The surface of diphthine synthase covered by this nanobody spans charged helices, short stretches of strand and several loops, where nonpolar side chains lie beside exposed backbone. The nanobody reaches it with all three of its CDR loops and part of its framework.

Target sequence: MTLSLIGLGLGDEKDITVRGLELVKSADLVFLEAYTSLLSAKKEALEAFYGKKIILADRDLIEKEIEEKILIPAKTQNVALLVVGDTFGATTHTDLVLRAKEMGVEVEIVHNASIMNAVGVVGLELYKFGKTTSIPYWEKSFEPEVFYDVISENKERGLHTLCLLDIKADEERFMTVQESLELLKKVEEKRVSGLITSDLFVIGLARIGQADQDIFAGSLSDVLKHDFGDPLHCLIVPGELQVVEEEALRHWQS

Starting nanobody: QVQLVESGGGMVQPGGSLRLSCAASGFTVGTYHMSWVRRAPGKGPEWVSYIEGGDGNPDYADSVKGRFTISRDNAKNTLYLQMNSLKPEDTALYYCARHSNLWYSPEIGIWGQGTQVTVSS

Folding the sequences together gives this model.
Amino acid sequence: MTLSLIGLGLGDEKDITVRGLELVKSADLVFLEAYTSLLSAKKEALEAFYGKKIILADRDLIEKEIEEKILIPAKTQNVALLVVGDTFGATTHTDLVLRAKEMGVEVEIVHNASIMNAVGVVGLELYKFGKTTSIPYWEKSFEPEVFYDVISENKERGLHTLCLLDIKADEERFMTVQESLELLKKVEEKRVSGLITSDLFVIGLARIGQADQDIFAGSLSDVLKHDFGDPLHCLIVPGELQVVEEEALRHWQS
Amino acid sequence: QVQLVESGGGMVQPGGSLRLSCAASGFTVGTYHMSWVRRAPGKGPEWVSYIEGGDGNPDYADSVKGRFTISRDNAKNTLYLQMNSLKPEDTALYYCARHSNLWYSPEIGIWGQGTQVTVSS
């Protein structure tokens, strides 16, 4: 029997692939990976569209119970796990595949769009993106700065940096572009290396793949003033811009 | 089934060194963001060090930069903390921690039970 990992893409229920939908309809059990209320709110629309009952796989299930609730049943049944975006946008899905193979569970993967390729809509060359980093909320007991180093290293090589922004799942808090830029400024005040200035060209993104997506490019000071609205946000810090990339980015500098 | 087991703690004189180990089971250590967190007597948790899943980019609290090194051995599924130039202020219970399935989130999902480090003359 099979575990099917099915990416849903970035938009609404229509973004599932035909192959993904066929596997959902033939599955004995269908789970939706849902860490937040934003994700769990999709359940009813997806059920109506698929004609299948969906079980929410919340954080506790995914983090602590995946063997009992997903992998063991997949030995004797067809189980589908739905993931918003693409199944391999996070490294932990690779671990799930490894665990499934150790248990003799066949794995089938249906790809879809992820934020990591969808950012190409801004007009930057995807092959010019360096290492992706994440920007976390700082807490008194946890103030990592590694994202600053990643941006610095990419810029030294002329590469763009995609910065994924923190989600506090238990608190339903979603880091905004503004919050991420303020944190970068805090690190700059400490480091004083000149990487993060008010003139730094940056790109803020919100809800990529949805009808109300928002993209705004400009100086750090200008982007700080822009209201990107509802989650989810992410940030790009460009490296060296080619002429075509500069031209494309003017579209987003309104 | 997911488990983190710390070891390598003990008593050491100021200026000494220790290497902490964290044996992981039930998951692949290199696919998750991992941390060392310490709790000194009478104090709340203090983050010590962080290593990114995938590329393994490390980060450190200011109080330990230049003295501590986080690393991992994917073949042994083990996280390490090399602690040099130890000070009495480093005395604490040291925890190994696995961050959330959302690899870009700093939320901690799984804790070990801790290993005691005591720095005194």

The structures and binding effects described here are a prediction model's presumably sensible guesses, and none has been measured. Residues are numbered sequentially along each chain, without an antibody numbering scheme. Each step mutates the nanobody and compares it with the parent sequence, the best design up to that point. Mutations carry forward only when they improve on it.

## Step 1: Pro58 to Trp, Asp59 to Lys

Both positions are in CDR2. Pro58 only grazes the target's Val146, while Asp59 rests against target residues Pro144 to Val146 and hydrogen bonds to the backbone of Glu145 and Val146.

The predicted effect is negative. Lys59 finds a salt bridge with the target's Asp149 but gives up the backbone bonds, and Trp58 makes no lasting contact. Lysine cannot accept hydrogen bonds from backbone amides as aspartate can, which may explain the loss.

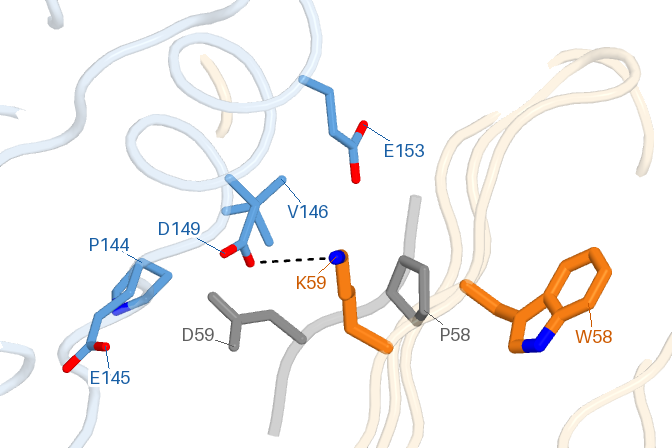
Asp59 to Lys and Pro58 to Trp, with old side chains in gray, new ones in orange, and target residues including Glu145, Val146 and Asp149 in blue. Each close-up shows one of several predicted models, with close polar atoms joined by dashes; the text counts only contacts that most of the models share.

## Step 2: Arg98 to Lys, Tyr104 to Arg

In CDR3, Arg98 forms a salt bridge with the target's Glu63 and bonds to its backbone. Tyr104 lies against the target's Ser134, Leu164 and Ile167.

The pair is predicted to be harmless, with no gain. Lys98 keeps the salt bridge, and Arg104 contacts the target's Ile167, Leu232 and His233 backbone. Arginine's long stem probably replaces some of the ring's packing.

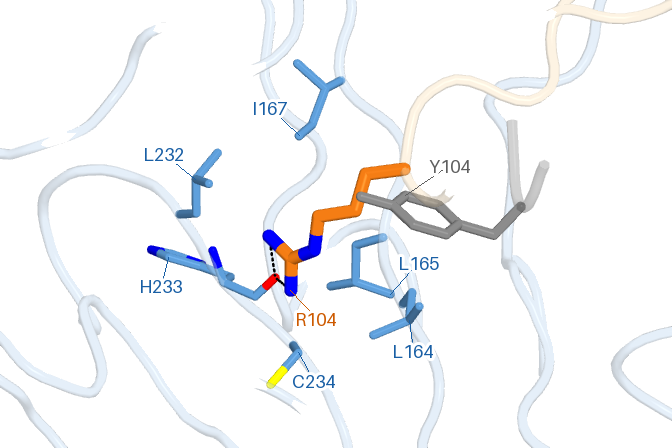
Tyr104 to Arg near target residues Ile167, Leu232 and His233, with the old binder overlaid on the new pose.

## Step 3: Asp59 to Ile, Gly109 to Asp

Asp59 holds the target's backbone at Glu145 and Val146, while Gly109 in CDR3 brushes the target's Arg59 and Lys64.

This variant is expected to be a weaker binder. Ile59 retains only packing against Val146, and Asp109 brings a negative charge close to the target's Glu63. Lost hydrogen bonds and charge repulsion could both contribute.

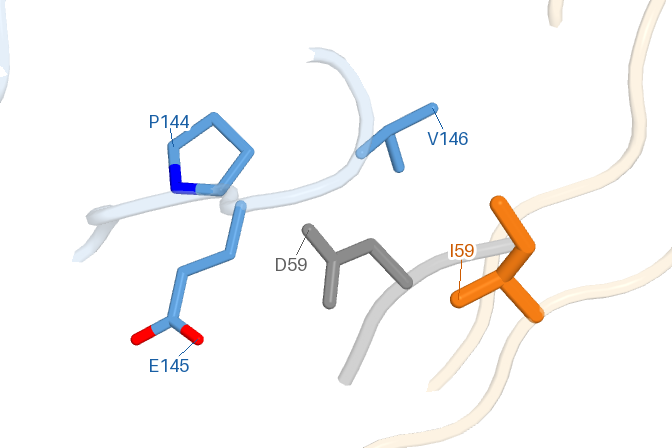
Asp59 to Ile beside target residues Pro144, Glu145 and Val146.

## Step 4: Arg98 to Ser, Trp103 to Thr

Arg98 pairs with the target's Glu63. Trp103, in the middle of CDR3, nestles against the target's Ala90, Thr132 and Leu164 and bonds to the backbone of Gly89.

Together the mutations are predicted to be harmful. Ser98 has no stable partner, and Thr103 just reaches the target's Tyr35. Both side chains seem too short to do their predecessors' jobs.

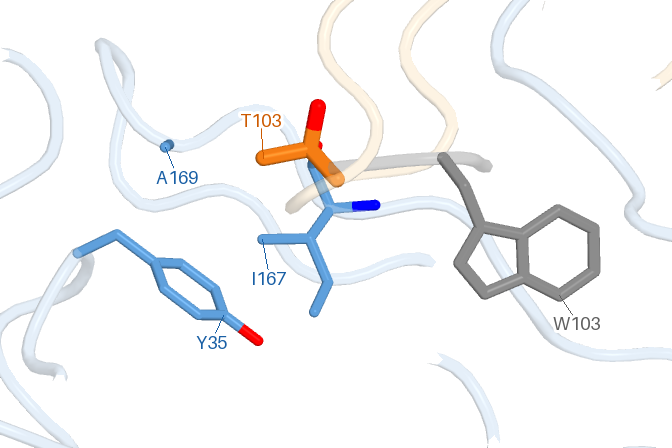
Trp103 to Thr with target residues Tyr35, Ile167 and Ala169, the old binder overlaid on the new pose.

## Step 5: Asp55 to Gly, Glu107 to Asp

Asp55 in CDR2 touches the target's Lys131. Glu107 in CDR3 forms a salt bridge with the target's Arg59 and also contacts Lys168 and the backbone of Ala169.

The predicted effect is neutral. Asp107 pairs with both Arg59 and Lys168, while Gly55 hardly meets Lys131 and the binder's Arg98 loses its salt bridge. Gains and losses may cancel.

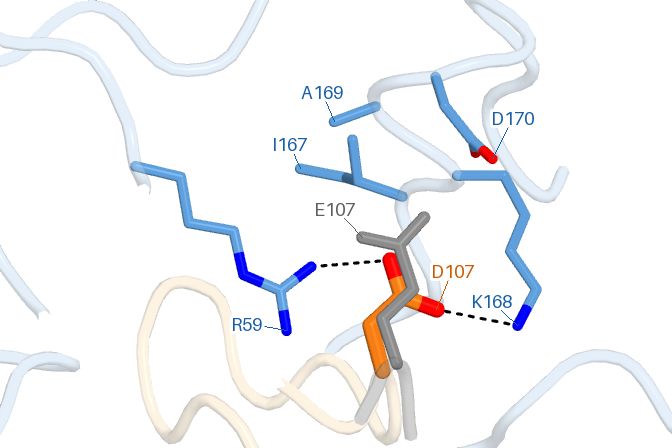
Glu107 to Asp among target residues Arg59, Lys168, Ala169 and Asp170.

## Step 6: Gly53 to Ala, Asn57 to Ala

Within CDR2, Gly53 has no consistent contact with the target, and Asn57 leans on the target's Val146.

The result is expected to be a stronger binder and becomes the parent sequence. Ala53 skims the target's Thr91, and Ala57 its Lys131 and Val146, so contacts do not explain the gain. Alanine might favor a suitable loop shape, but neither mutation can be credited alone.

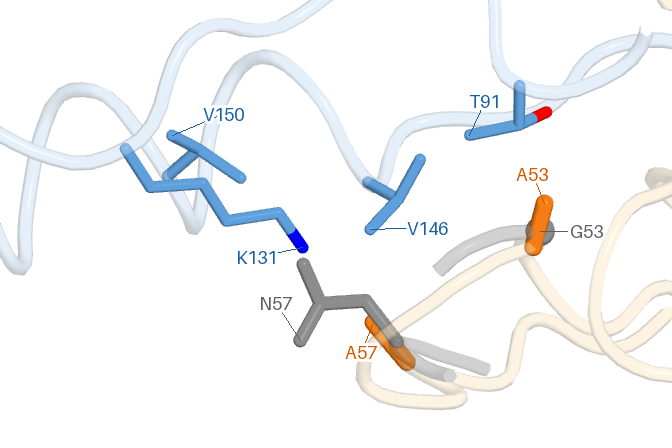
Gly53 to Ala and Asn57 to Ala near target residues Thr91, Lys131 and Val146.

## Step 7: Tyr104 to Leu, Gly109 to His

Tyr104 now sits against the target's Leu164 and Ile167, and Gly109 lightly touches its Glu63 and Lys64.

Predicted binding is about unchanged. Leu104 keeps both nonpolar contacts and adds a backbone bond to Ile167, while His109 meets the target's Arg59 and Glu63. In this combination, an aromatic ring at position 104 appears dispensable.

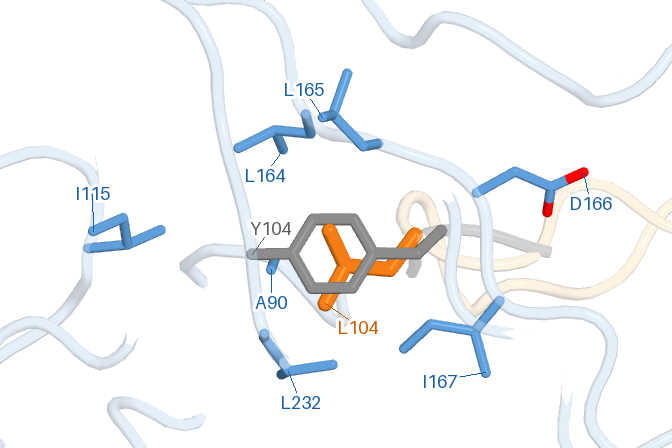
Tyr104 to Leu with target residues including Ala90, Leu164 and Ile167.

## Step 8: Gly26 to Val, Tyr50 to Trp

Gly26 in CDR1 is just within reach of the target's Arg99, and Tyr50 in CDR2 rests on the target's Phe142.

These mutations are predicted to be harmless but no help. Val26 bonds to Arg99 through its backbone, and Trp50 still covers Phe142, though the binder's His99 loses touch with that ring. The larger side chain may simply redistribute the packing.

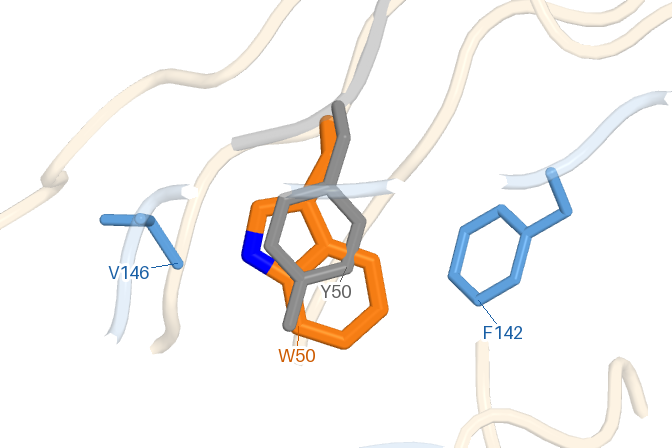
Tyr50 to Trp beside target residues Phe142 and Val146.

## Step 9: Leu102 to Tyr, Trp103 to Leu

These CDR3 neighbors lie against the target's Tyr35 and Ala90, respectively.

The variant is expected to bind about as well as the parent sequence. Tyr102 spans the target's Tyr35 and Ile167. Leu103 touches the target's Ala90 and Leu164, and its backbone bonds to Ala90 and Ser134. Leucine may supply nonpolar bulk that threonine lacks in step 4, although the accompanying mutations differ.

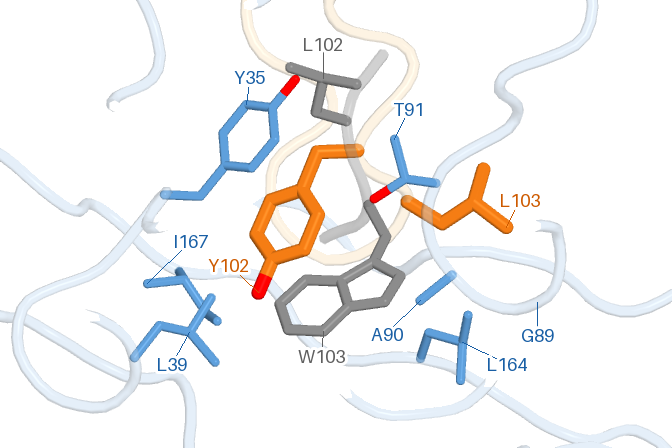
Leu102 to Tyr and Trp103 to Leu among target residues Tyr35, Ala90, Leu164 and Ile167.

## Step 10: Arg98 to His

Arg98, the salt bridge partner of the target's Glu63, changes on its own.

The predicted effect is strongly negative. His98 makes no lasting contact, and the binder's Asp55 also loses a salt bridge with the target's Lys131. Histidine is shorter and mostly uncharged. Alongside the lysine and serine variants, this suggests that the position needs a long, positive side chain.

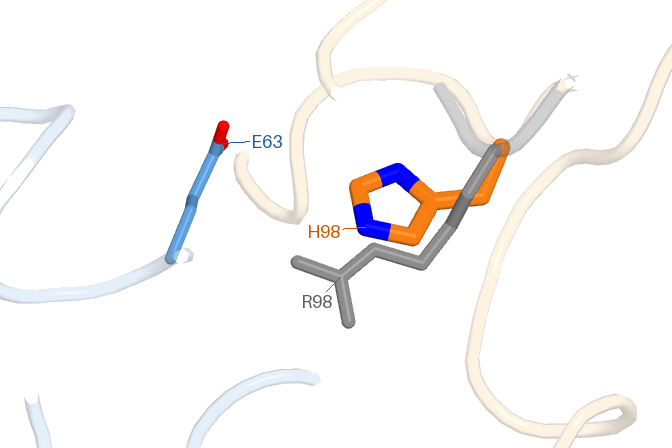
Arg98 to His with the target's Glu63.

## Step 11: Thr28 to Ala, Ser105 to Arg

Thr28 in CDR1 bonds to the target's Asp95 through both side chain and backbone. Ser105 in CDR3 bonds to the backbone of the target's Ile167.

A weaker binder is expected. Ala28 scarcely reaches Asp95, and Arg105 lies over the target's Ile167 and Ala169, close to its positive Arg59. Removing the hydrogen-bonding hydroxyls, adding repulsion, or both could be responsible.

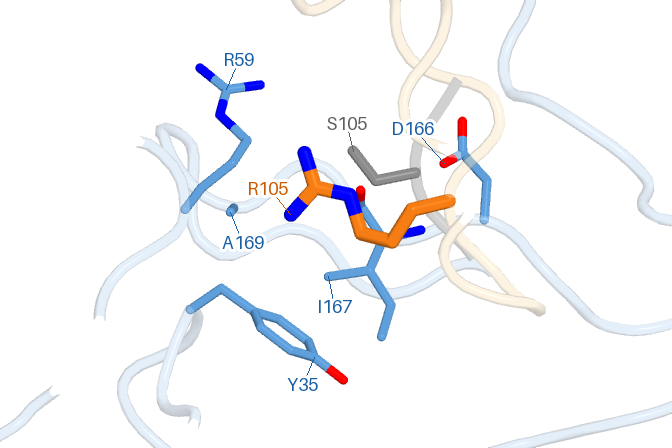
Ser105 to Arg near target residues Arg59, Ile167 and Ala169.

## Step 12: Asp59 to Leu, Leu102 to Tyr

Asp59 bonds to the target's backbone at Glu145 and Val146, and Leu102 touches the target's Tyr35.

The combination is predicted to be harmful. Tyr102 adds contacts with the target's Glu33 and Ile62, but Leu59 merely touches Val146, and the binder's Asp55 and Asp62 lose their salt bridges. Since Tyr102 is tolerated in step 9, position 59 is the likelier cause.

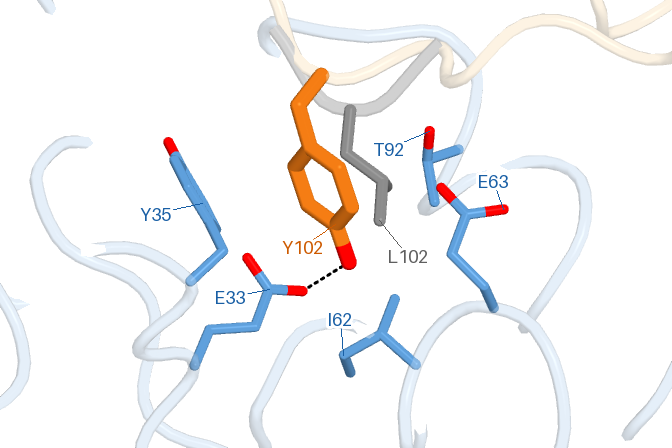
Leu102 to Tyr among target residues Glu33, Tyr35 and Ile62.

## Step 13: Pro106 to Ser

Pro106 in CDR3 sets its ring against the target's Pro136, Phe142 and Asp166.

This mutation is predicted to be helpful and joins the parent sequence. Ser106 still touches Phe142, bonds to the target's Asp166 and Lys168 through its hydroxyl, and adds a backbone bond to Asp166. Proline has neither a hydroxyl nor a backbone NH, so serine probably suits these charged neighbors better.

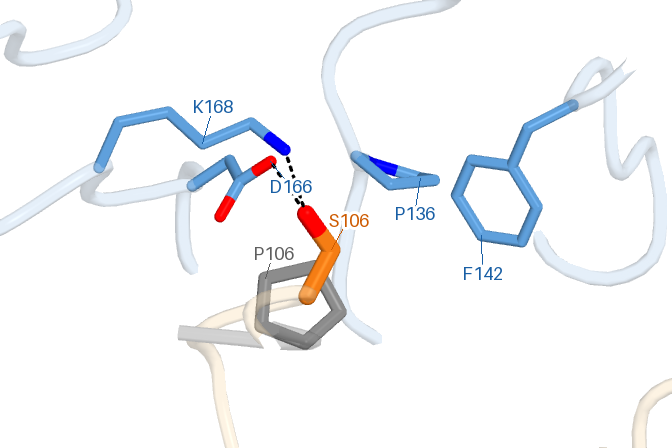
Pro106 to Ser with target residues Pro136, Phe142, Asp166 and Lys168.

## Step 14: His33 to Tyr, Tyr104 to Leu

His33 in CDR1 grazes the target's Ser134, while Tyr104 fits against its Ala90, Leu164 and Ile167.

Here the predicted effect is negative. Tyr33 finds no stable partner, and Leu104 loses the nonpolar packing, leaving a backbone bond to Ser134. Leucine keeps its packing in step 7, so Tyr33 or the different CDR3 sequence may shift how the loop sits.

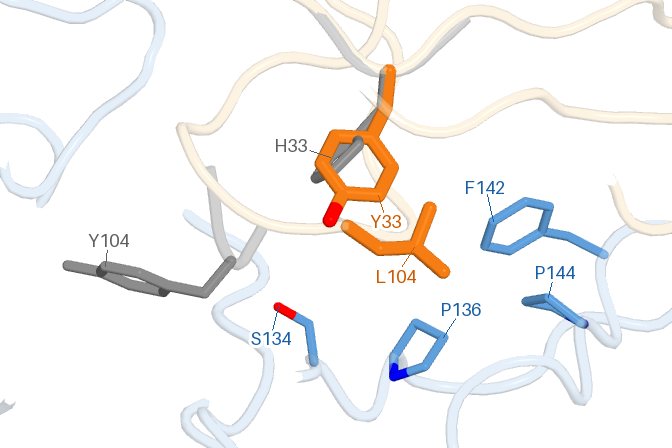
His33 to Tyr and Tyr104 to Leu near target residues Ser134, Pro136 and Phe142, with the old binder overlaid on the new pose.

## Step 15: Asn101 to Gly, Gly109 to Ala

In CDR3, Asn101 leans on the target's Glu63, and its backbone bonds to Glu63 and Thr92. Gly109 only brushes the target's Arg59, Glu63 and Lys64.

The predicted effect is positive, and both mutations carry forward. Gly101 keeps the backbone bond to Glu63, Ala109 settles against that residue, and the binder's Arg98 regains a salt bridge with it. Together they may improve the loop's fit around Glu63.

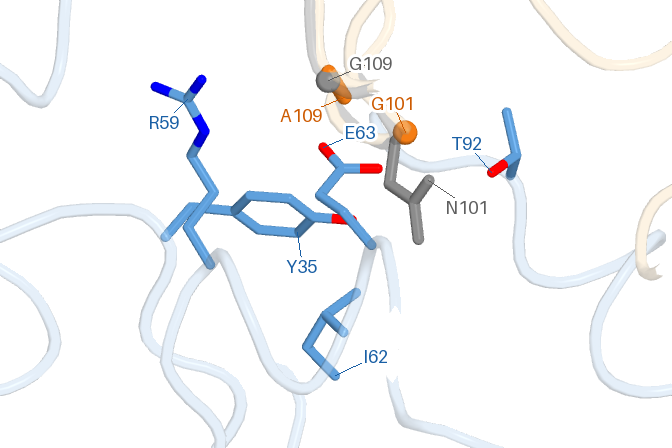
Asn101 to Gly and Gly109 to Ala near target residues Arg59, Glu63 and Thr92.

## Step 16: Asp59 to Asn, Ser105 to Tyr

Both original side chains bond to the target's backbone, Asp59 at Glu145 and Val146, and Ser105 at Ile167.

This variant is expected to be a much weaker binder. Those bonds vanish, leaving Asn59 skimming Val146 and Tyr105 skimming the target's Ser134 and Asp166. Asparagine resembles aspartate in shape, so the missing charge may matter, though tyrosine's bulk could also be to blame.

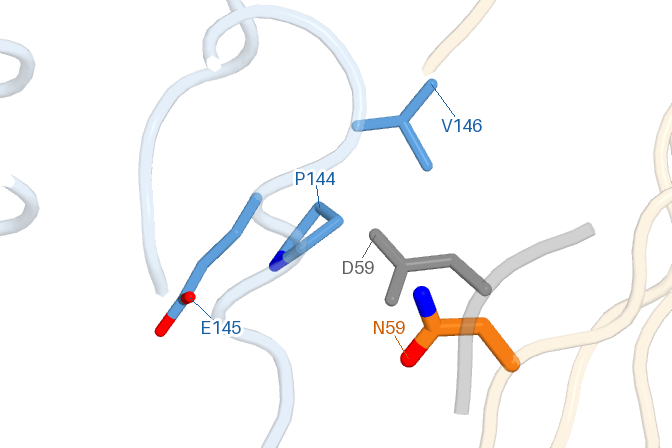
Asp59 to Asn beside target residues Pro144, Glu145 and Val146.

## What this target wants from a binder

The best design comes from step 15 and is expected to be a far stronger binder than the start, with a confidently predicted interface. It carries Gly53 to Ala, Asn57 to Ala, Asn101 to Gly, Pro106 to Ser and Gly109 to Ala.

Final nanobody: QVQLVESGGGMVQPGGSLRLSCAASGFTVGTYHMSWVRRAPGKGPEWVSYIEAGDGAPDYADSVKGRFTISRDNAKNTLYLQMNSLKPEDTALYYCARHSGLWYSSEIAIWGQGTQVTVSS

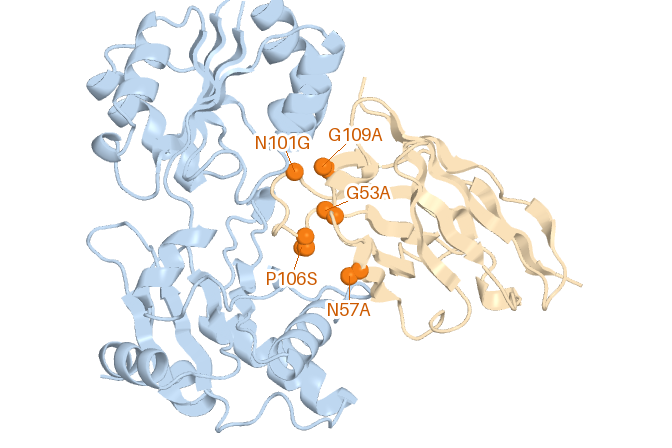
The final complex, with the target in pale blue, the binder in pale orange and side chains that differ from the start as orange spheres.

The predictions favor two charged anchors on the binder: a long, positive side chain at position 98 facing the target's Glu63, and aspartate at 59 facing the target's backbone at Glu145 and Val146. Every variant replacing Asp59 is predicted to bind more weakly, though each also carries another mutation.

They also favor sizeable side chains at binder positions 102 to 104 to cover the target's Tyr35, Ala90, Leu164 and Ile167, with some freedom of identity. Serines at 105 and 106 suit the target's loop from Asp166 to Lys168, and small residues are favored in the pairs 53 with 57 and 101 with 109. Around this core, the binder keeps aromatic rings at 47 and 50 on the target's Phe142, an acid at 107 by its Arg59, and Thr28 on its Asp95.

The predictions argue against short, neutral residues at binder position 98, bulky ones at 105, like charges beside the target's Arg59 or Glu63, and giving up hydrogen bonds to the target's backbone at Glu145 and Val146 for nonpolar contact alone.